The target is glutathione S-transferase from Phaedon.

Target sequence: MAAPKLYASHTSPCARAVEMCAEAIGLKLEVVYFDLNSDEDYFRSELLKINPKHTVPTLDDNGFILWDSHAILIYLVEKYGKNSSLYPKDIESKALVNQRLFFDGSDLFARHLGVVNLLFYGGATGVTEKDIKFVAENYDIVEHFLQGGKFIAGNEVTIADISIWCSMTNISVYSPVDFEKFPNIKAWYKRMEALPYAHFNILGGKLFEEVMAKYIKK

Starting binder: SDEILELLAEIEEIIEGLDEKDREIGRELLKSQIEAKTRRKDTPESRLEALRRALIFVKEFAEWLAAQQ

This is the structural model for those sequences.
Amino acid sequence: MAAPKLYASHTSPCARAVEMCAEAIGLKLEVVYFDLNSDEDYFRSELLKINPKHTVPTLDDNGFILWDSHAILIYLVEKYGKNSSLYPKDIESKALVNQRLFFDGSDLFARHLGVVNLLFYGGATGVTEKDIKFVAENYDIVEHFLQGGKFIAGNEVTIADISIWCSMTNISVYSPVDFEKFPNIKAWYKRMEALPYAHFNILGGKLFEEVMAKYIKK
Amino acid sequence: SDEILELLAEIEEIIEGLDEKDREIGRELLKSQIEAKTRRKDTPESRLEALRRALIFVKEFAEWLAAQQ
Repeated sequence: MAAPKLYASHTSPCARAVEMCAEAIGLKLEVVYFDLNSDEDYFRSELLKINPKHTVPTLDDNGFILWDSHAILIYLVEKYGKNSSLYPKDIESKALVNQRLFFDGSDLFARHLGVVNLLFYGGATGVTEKDIKFVAENYDIVEHFLQGGKFIAGNEVTIADISIWCSMTNISVYSPVDFEKFPNIKAWYKRMEALPYAHFNILGGKLFEEVMAKYIKK
Repeated sequence: SDEILELLAEIEEIIEGLDEKDREIGRELLKSQIEAKTRRKDTPESRLEALRRALIFVKEFAEWLAAQQ
């Protein structure tokens, strides 16, 4: 039996979320890393061979090709997770996890992608005040989610926590979280950073900070 | 002297300072950066860039492990 293959990048929050999830459920992945910031044309041509969107993460589970990190997260927990609470079976808990995965995809990550696409590919030379405010509006919503428990969808870690934390890690590089205004996010960051698999996101976030340094003027 | 050899020595020193299970993670971080930067072409420049990134990774990993205390 071959380990599932993941096409990934350290600066992709979506790819880091898949790596965290796999580690959390004890699943070993064969990871193929790309550097999205130094060879755009090369990594696009390689990814296009298996994924018409040419994006990371892309999973190849012994011939089953799947992209979109949220789909990959659900698939890995259900197939390999051995009844893990990362994706709960209770219908109401699962519904909240799904809701918050969709929030991440449509509001957090999509806004982040819009900002970085202009910087990396669209000729923008810096992050604007409007960009910062646009992505920061979602911090109020995340703070609200955390009023209901220690984690995004309750009192146990789920794939919603992993996904949102990774997206916010990249976003916070150019739109820092005001921890005085958002004490629930502050406490939640400490909980996420203490996870045994947190290093995937912490290290990738640090690398993304270095990539972004030239776009964040002093 | 040879900057590649100096970076490798520094990375190896940090990795060897970790507990046994954490060394495996450190070596995977190093391997992943080399693979990412040299996949298209393996030149002294791409290797040097890979090692500079790997040093950042292993330093941050070691600091994160220390902060878990």

Every structure and binding effect described here is a computed prediction, not a measurement.

## Mutant 1

Binder E24 forms a salt bridge with target K28, R40 meets target D39 and Y42, and Q68 hydrogen-bonds to the backbone of target A194. Does E24Q+R40I+Q68N help or harm binding?

Prediction: Neither, really. The mutant cannot be placed reliably on the target, so contacts cannot explain the tie. The starting design stays.

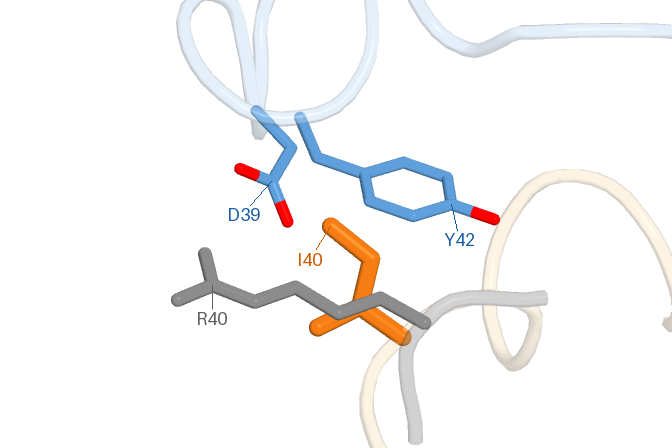
R40I near target D39 and Y42, with the old side chain gray, the new one orange and target residues blue. These views use one predicted model apiece and draw its polar contacts as dashes; the text counts only contacts that most of the models share.

## Mutant 2

Binder K37 pairs with target D35, and F57 rests against target H10 and L207. Would K37R+F57V outcompete the starting design?

Prediction: Yes, plausibly it would. Arginine keeps the salt bridge, while valine touches target L203 and L207 and may fit those leucines better than a ring. Both substitutions carry forward.

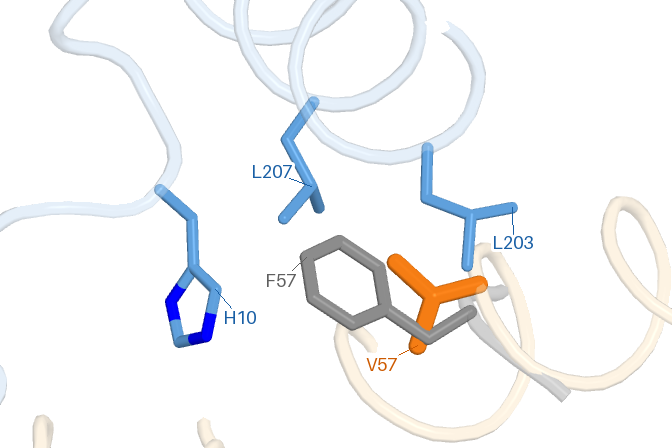
F57V with target H10, L203 and L207.

## Mutant 3

Binder R40 now lies against target Y42, and F61 against target H199 and L203. Is R40L+F61V favourable for binding?

Prediction: Strongly unfavourable. No dependable pose emerges. Losing the charge or the ring's broad surface could be responsible.

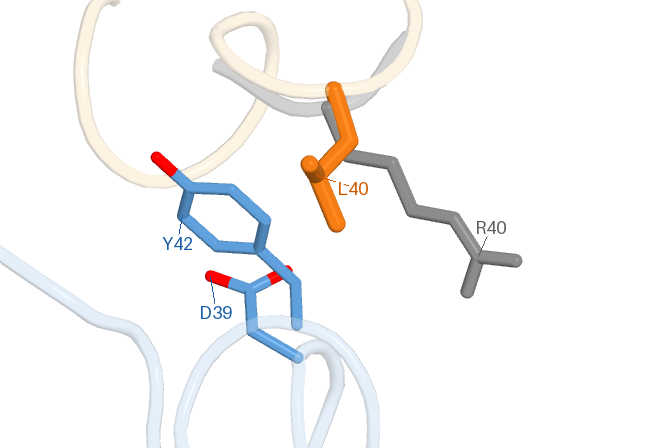
R40L with target D39 and Y42.

## Mutant 4

Binder A36 touches target Y33, R40 touches target Y42, and I56, on helix 3, touches target K206 and E210. Does A36L+R40K+I56V help or harm?

Prediction: It harms binding badly, and the pose is uncertain. Leucine may crowd a spot suited to alanine, though its effect cannot be separated from the others.

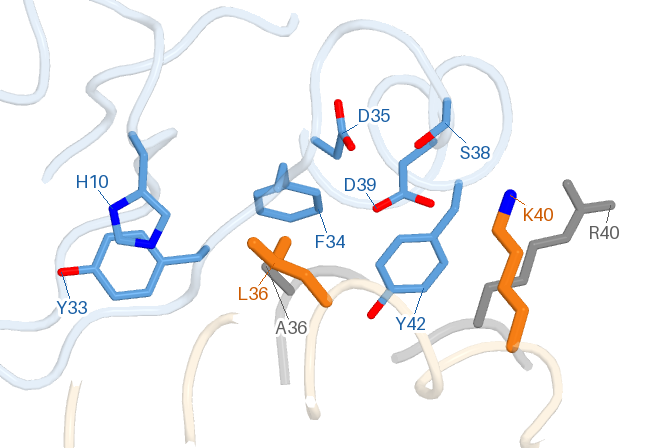
A36L and R40K among target residues including Y33, D39 and Y42.

## Mutant 5

Binder R39 hydrogen-bonds to the backbone of target Y33 and touches target F34 and Y42, while F61 covers target H199 and L203. Would R39L+F61Q outcompete the best design so far?

Prediction: No, it would plausibly lose by a wide margin. No reliable placement is found. Leucine's side chain cannot make the hydrogen bond, and polar glutamine probably replaces the ring poorly.

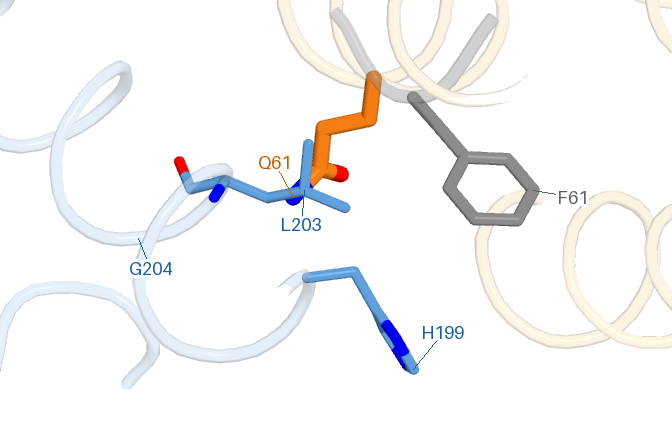
F61Q, laid onto the earlier design's pose, with target H199, L203 and G204.

## Mutant 6

Binder Q33 hydrogen-bonds to target H10, and R40, in a loop, contacts target Y42. Is Q33S+R40K favourable?

Prediction: Very unfavourable, with the binding arrangement unresolved. Serine may be too small to reach the histidine, and lysine lacks arginine's flat guanidinium group.

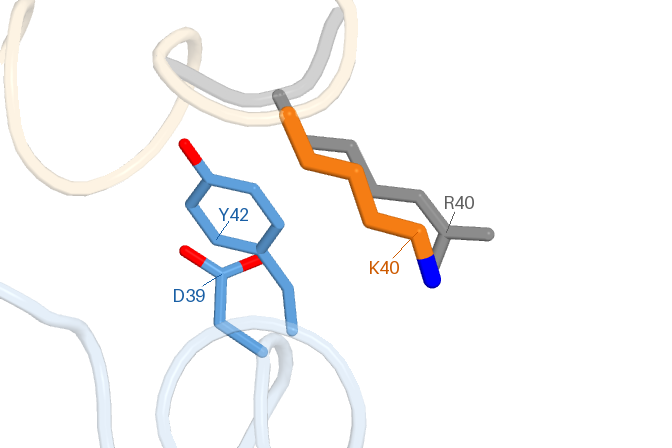
R40K with target D39 and Y42.

## Mutant 7

Binder S32 hydrogen-bonds to target H10 and touches target Y33, R37 pairs with target D35, and V57 meets target L203 and L207. Does S32G+R37L+V57Y help or harm?

Prediction: It harms binding greatly and leaves no trustworthy pose. Possible causes include a lost hydrogen bond, a lost charge and a bulky ring beside the leucines.

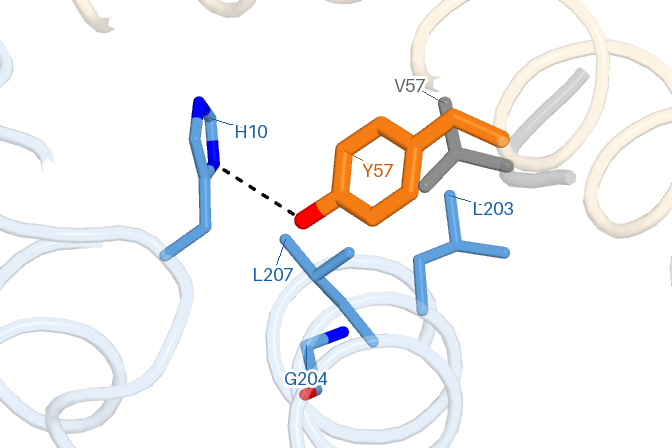
V57Y with target H10, L203, G204 and L207.

## Mutant 8

Binder Q33 bonds to target H10, while E63 makes no consistent target contact. Would Q33I+E63P outcompete the best design so far?

Prediction: No, it would plausibly fall far behind, and its placement is uncertain. Proline may disrupt helix 3, so this says little about isoleucine.

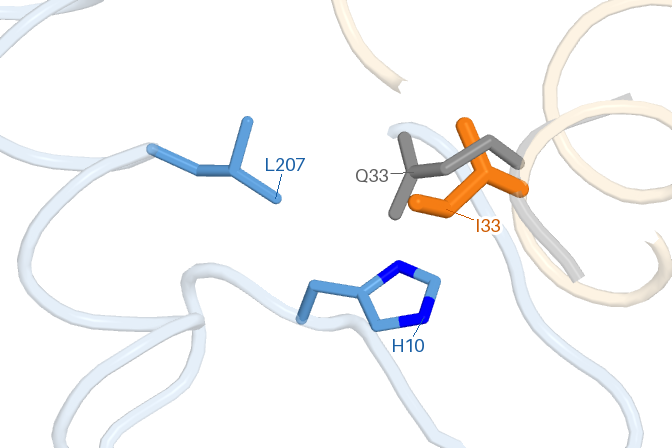
Q33I, laid onto the earlier design's pose, with target H10 and L207.

## Mutant 9

Binder L29 rests against target L203, and Q68 now just grazes target E193 and A194. Is L29N+Q68R favourable?

Prediction: Favourable, and both substitutions are kept. Asparagine only brushes target L203, but R68 hydrogen-bonds to the backbone of target A194, and binder R40 gains contact with target D39. Arginine's longer reach may contribute.

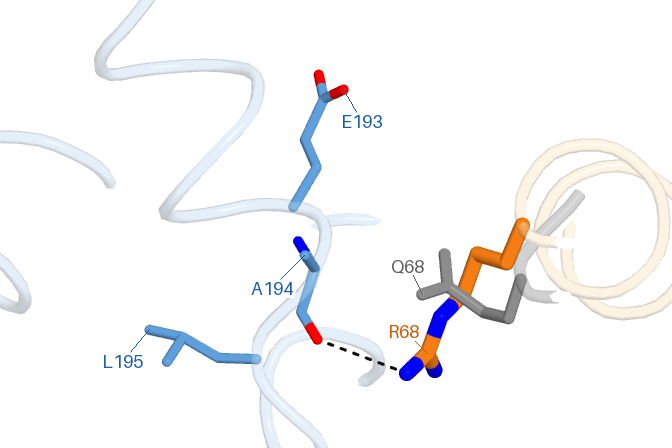
Q68R with target E193, A194 and L195.

## Mutant 10

Binder N29 lightly touches target L203, while R40 forms a salt bridge with target D39 and lies against target Y42. Does N29G+R40K help or harm?

Prediction: It harms binding severely, with no pose to rely on. Glycine may loosen helix 2, and lysine may supply arginine's charge without its fit.

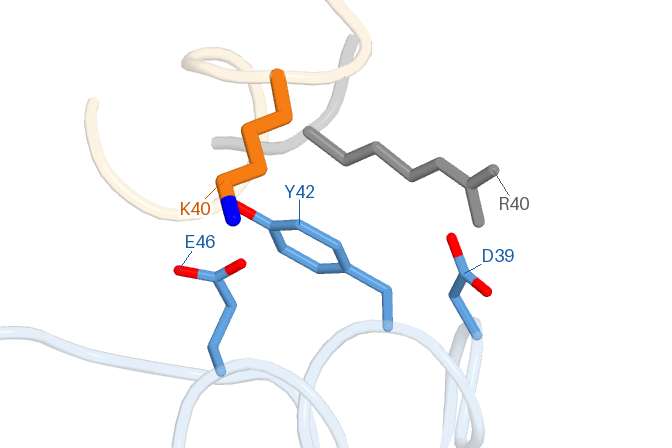
R40K, laid onto the earlier design's pose, with target D39, Y42 and E46.

## Mutant 11

Binder E6 and L7, on helix 1, have no lasting target contacts, while Q33 touches and hydrogen-bonds to target H10. Would E6A+L7R+Q33V outcompete the best design so far?

Prediction: Yes, plausibly by a wide margin, and all three substitutions carry forward. V33 nestles against target H10, L203 and L207, while A6 and R7 remain away from the interface.

The pose shifts. Binder N29, R53 and V57 gain packing against target L203, E210 and K206, respectively. Binder R39 leaves target F34, R53 leaves target L207, and R40 loses its salt bridge. A compact nonpolar group probably suits the leucines, though the helix 1 substitutions could also matter.

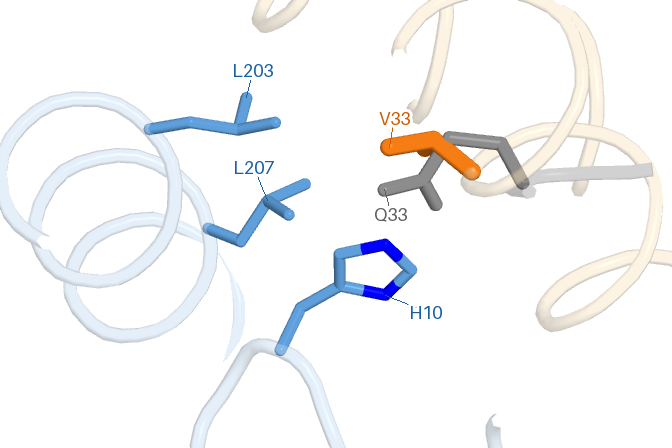
Q33V with target H10, L203 and L207.

## Mutant 12

Binder S32 hydrogen-bonds to target H10 and touches target Y33, whose backbone bonds to binder R39. Is S32Y+R39D favourable?

Prediction: Unfavourable. Tyrosine touches target H10 without the hydrogen bond, the new aspartate makes no regular contact, and binder V33 loses target H10. Binder W64 gains target A198, but that apparently cannot offset the lost bonds.

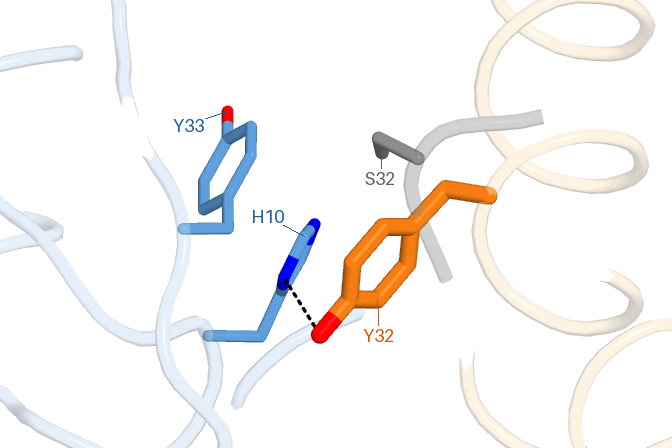
S32Y with target H10 and Y33.

## Mutant 13

Binder I11, on helix 1, and L48, on helix 3, make no persistent contact with the target. Does I11V+L48A help or harm?

Prediction: It helps binding, and both substitutions are kept. Neither new residue engages the target, so contacts do not explain the gain. The binder's own packing may change.

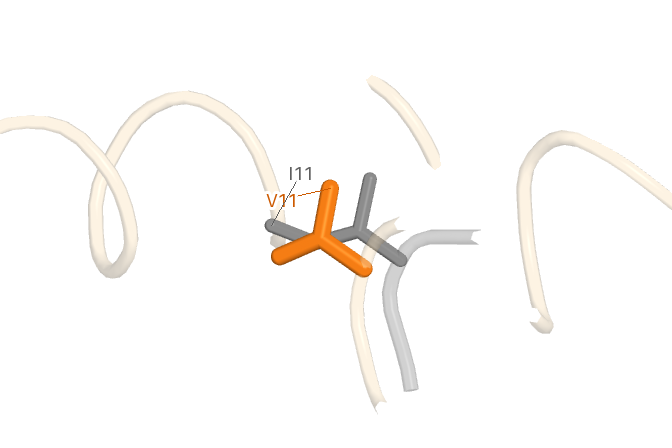
I11V, with no target residue close enough to draw.

## Mutant 14

Binder I25 touches target H199. Binder R39 now bonds to the backbone of target Y33, pairs with target D39 and touches target Y42. Would I25F+R39K outcompete the best design so far?

Prediction: No, plausibly it would lose. Phenylalanine reaches target E23 as well as H199, but lysine merely grazes target Y42. Binder R40 picks up a salt bridge to target D39, while A36 loses target Y33. Charge alone seems insufficient to preserve arginine's network.

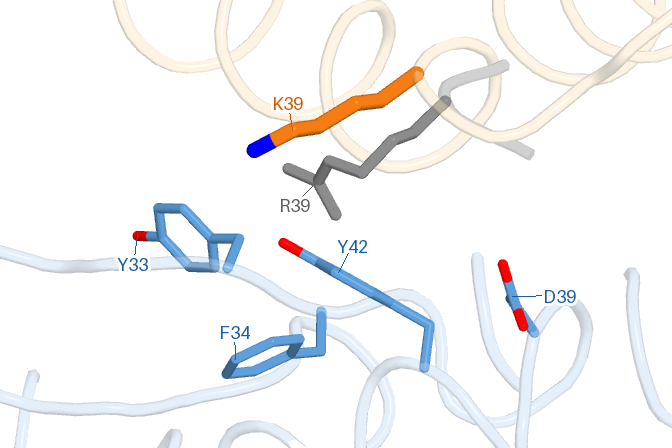
R39K with target Y33, F34, D39 and Y42.

## Mutant 15

Binder V33 contacts target H10 and L207. Binder R37 now bonds to the backbone of target L207 and pairs with target E210. Is V33I+R37T favourable?

Prediction: Unfavourable. Isoleucine touches target L203 and L207 but misses H10, and threonine, probably too short, has no stable partner. Binder R40 gains a salt bridge to target D35, yet A36 loses target Y33 and R39 loses target D39 and Y42.

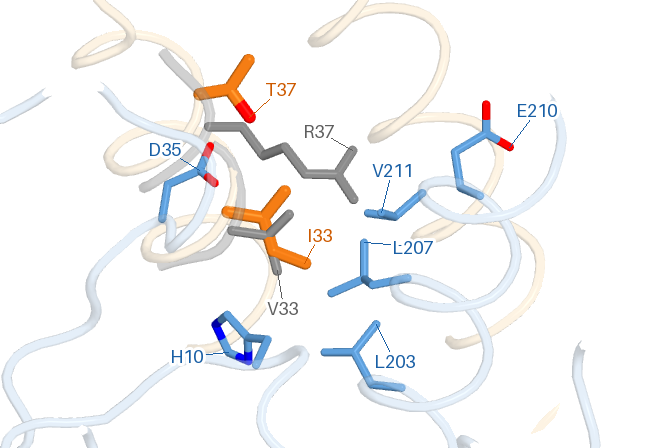
V33I and R37T with target residues including H10, L203, L207 and E210.

## Mutant 16

Binder I25 sits against target H199, and R40 against target D39 and Y42. Does I25R+R40L help or harm?

Prediction: It harms binding greatly, and the pose is doubtful. The mutant may put charge where nonpolar packing is preferred while removing it beside an aspartate.

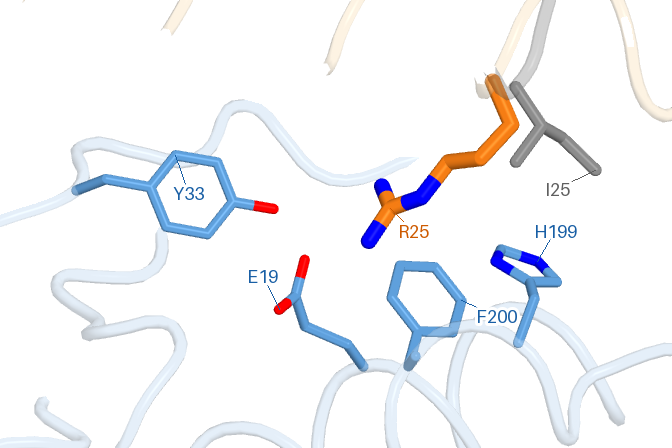
I25R, laid onto the earlier design's pose, with target E19, Y33, H199 and F200.

## Mutant 17

Binder I25 contacts target H199, while R68 skims target L195, P196 and H199. Would I25V+R68I outcompete the best design so far?

Prediction: No, plausibly it would lose. Valine still touches target H199, but I68 has no consistent contact. Both shorter side chains may cover less of the target.

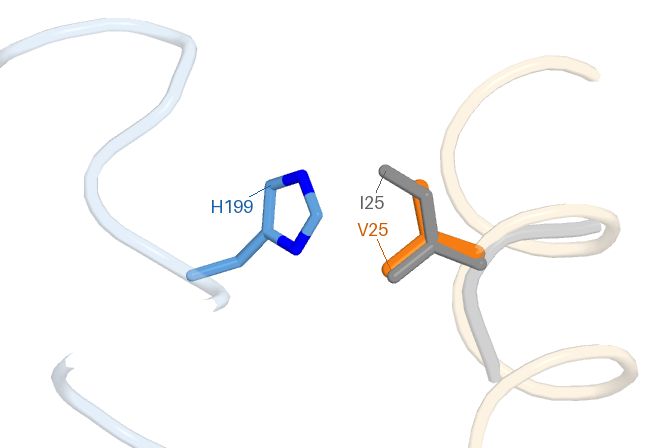
I25V with target H199.

## The best design overall

Mutant 13 is best, carrying E6A+L7R+I11V+L29N+Q33V+K37R+L48A+F57V+Q68R. It is predicted to bind far better than the start, with a confidently modelled interface.

Final binder: SDEILARLAEVEEIIEGLDEKDREIGRENLKSVIEARTRRKDTPESRAEALRRALIVVKEFAEWLAARQ

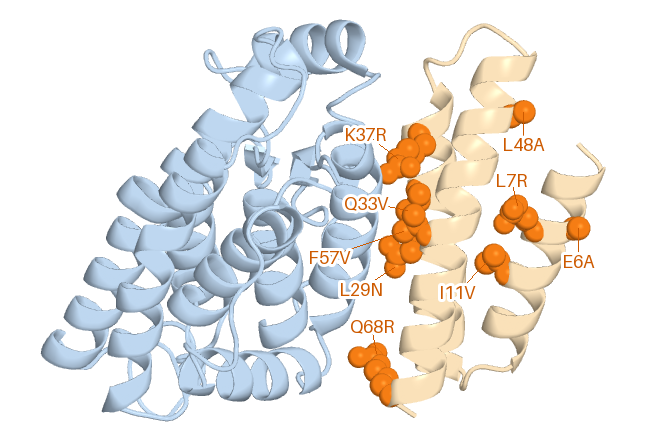
The final complex, with the target pale blue, the binder pale orange and side chains that differ from the start as orange spheres.

## What does this target want?

The predictions favour nonpolar packing along the target helix bearing H199, I202, L203 and L207. Compact valines at binder positions 33 and 57 meet target L207. Binder I25, F61 and W64 gather around target H199, with the two aromatics also reaching L203 and I202, respectively. Beside this patch, small binder residues S32 and A36 fit against target Y33, and serine hydrogen-bonds to target H10.

Around that core, the predictions favour arginines. Binder R37 and R53 pair with target E210, while R39 and R40 engage target D39 and Y42, with R39 also bonding to the backbone of target Y33.

Since every mutant combines substitutions, individual preferences remain inferences. The predictions argue against replacing binder R37, R39, I25 or F61, enlarging S32 or A36, and putting glycine or proline within the contacting helices. Replacing binder R40, even with lysine, also looks risky, although one mutant containing R40I ties with the starting design.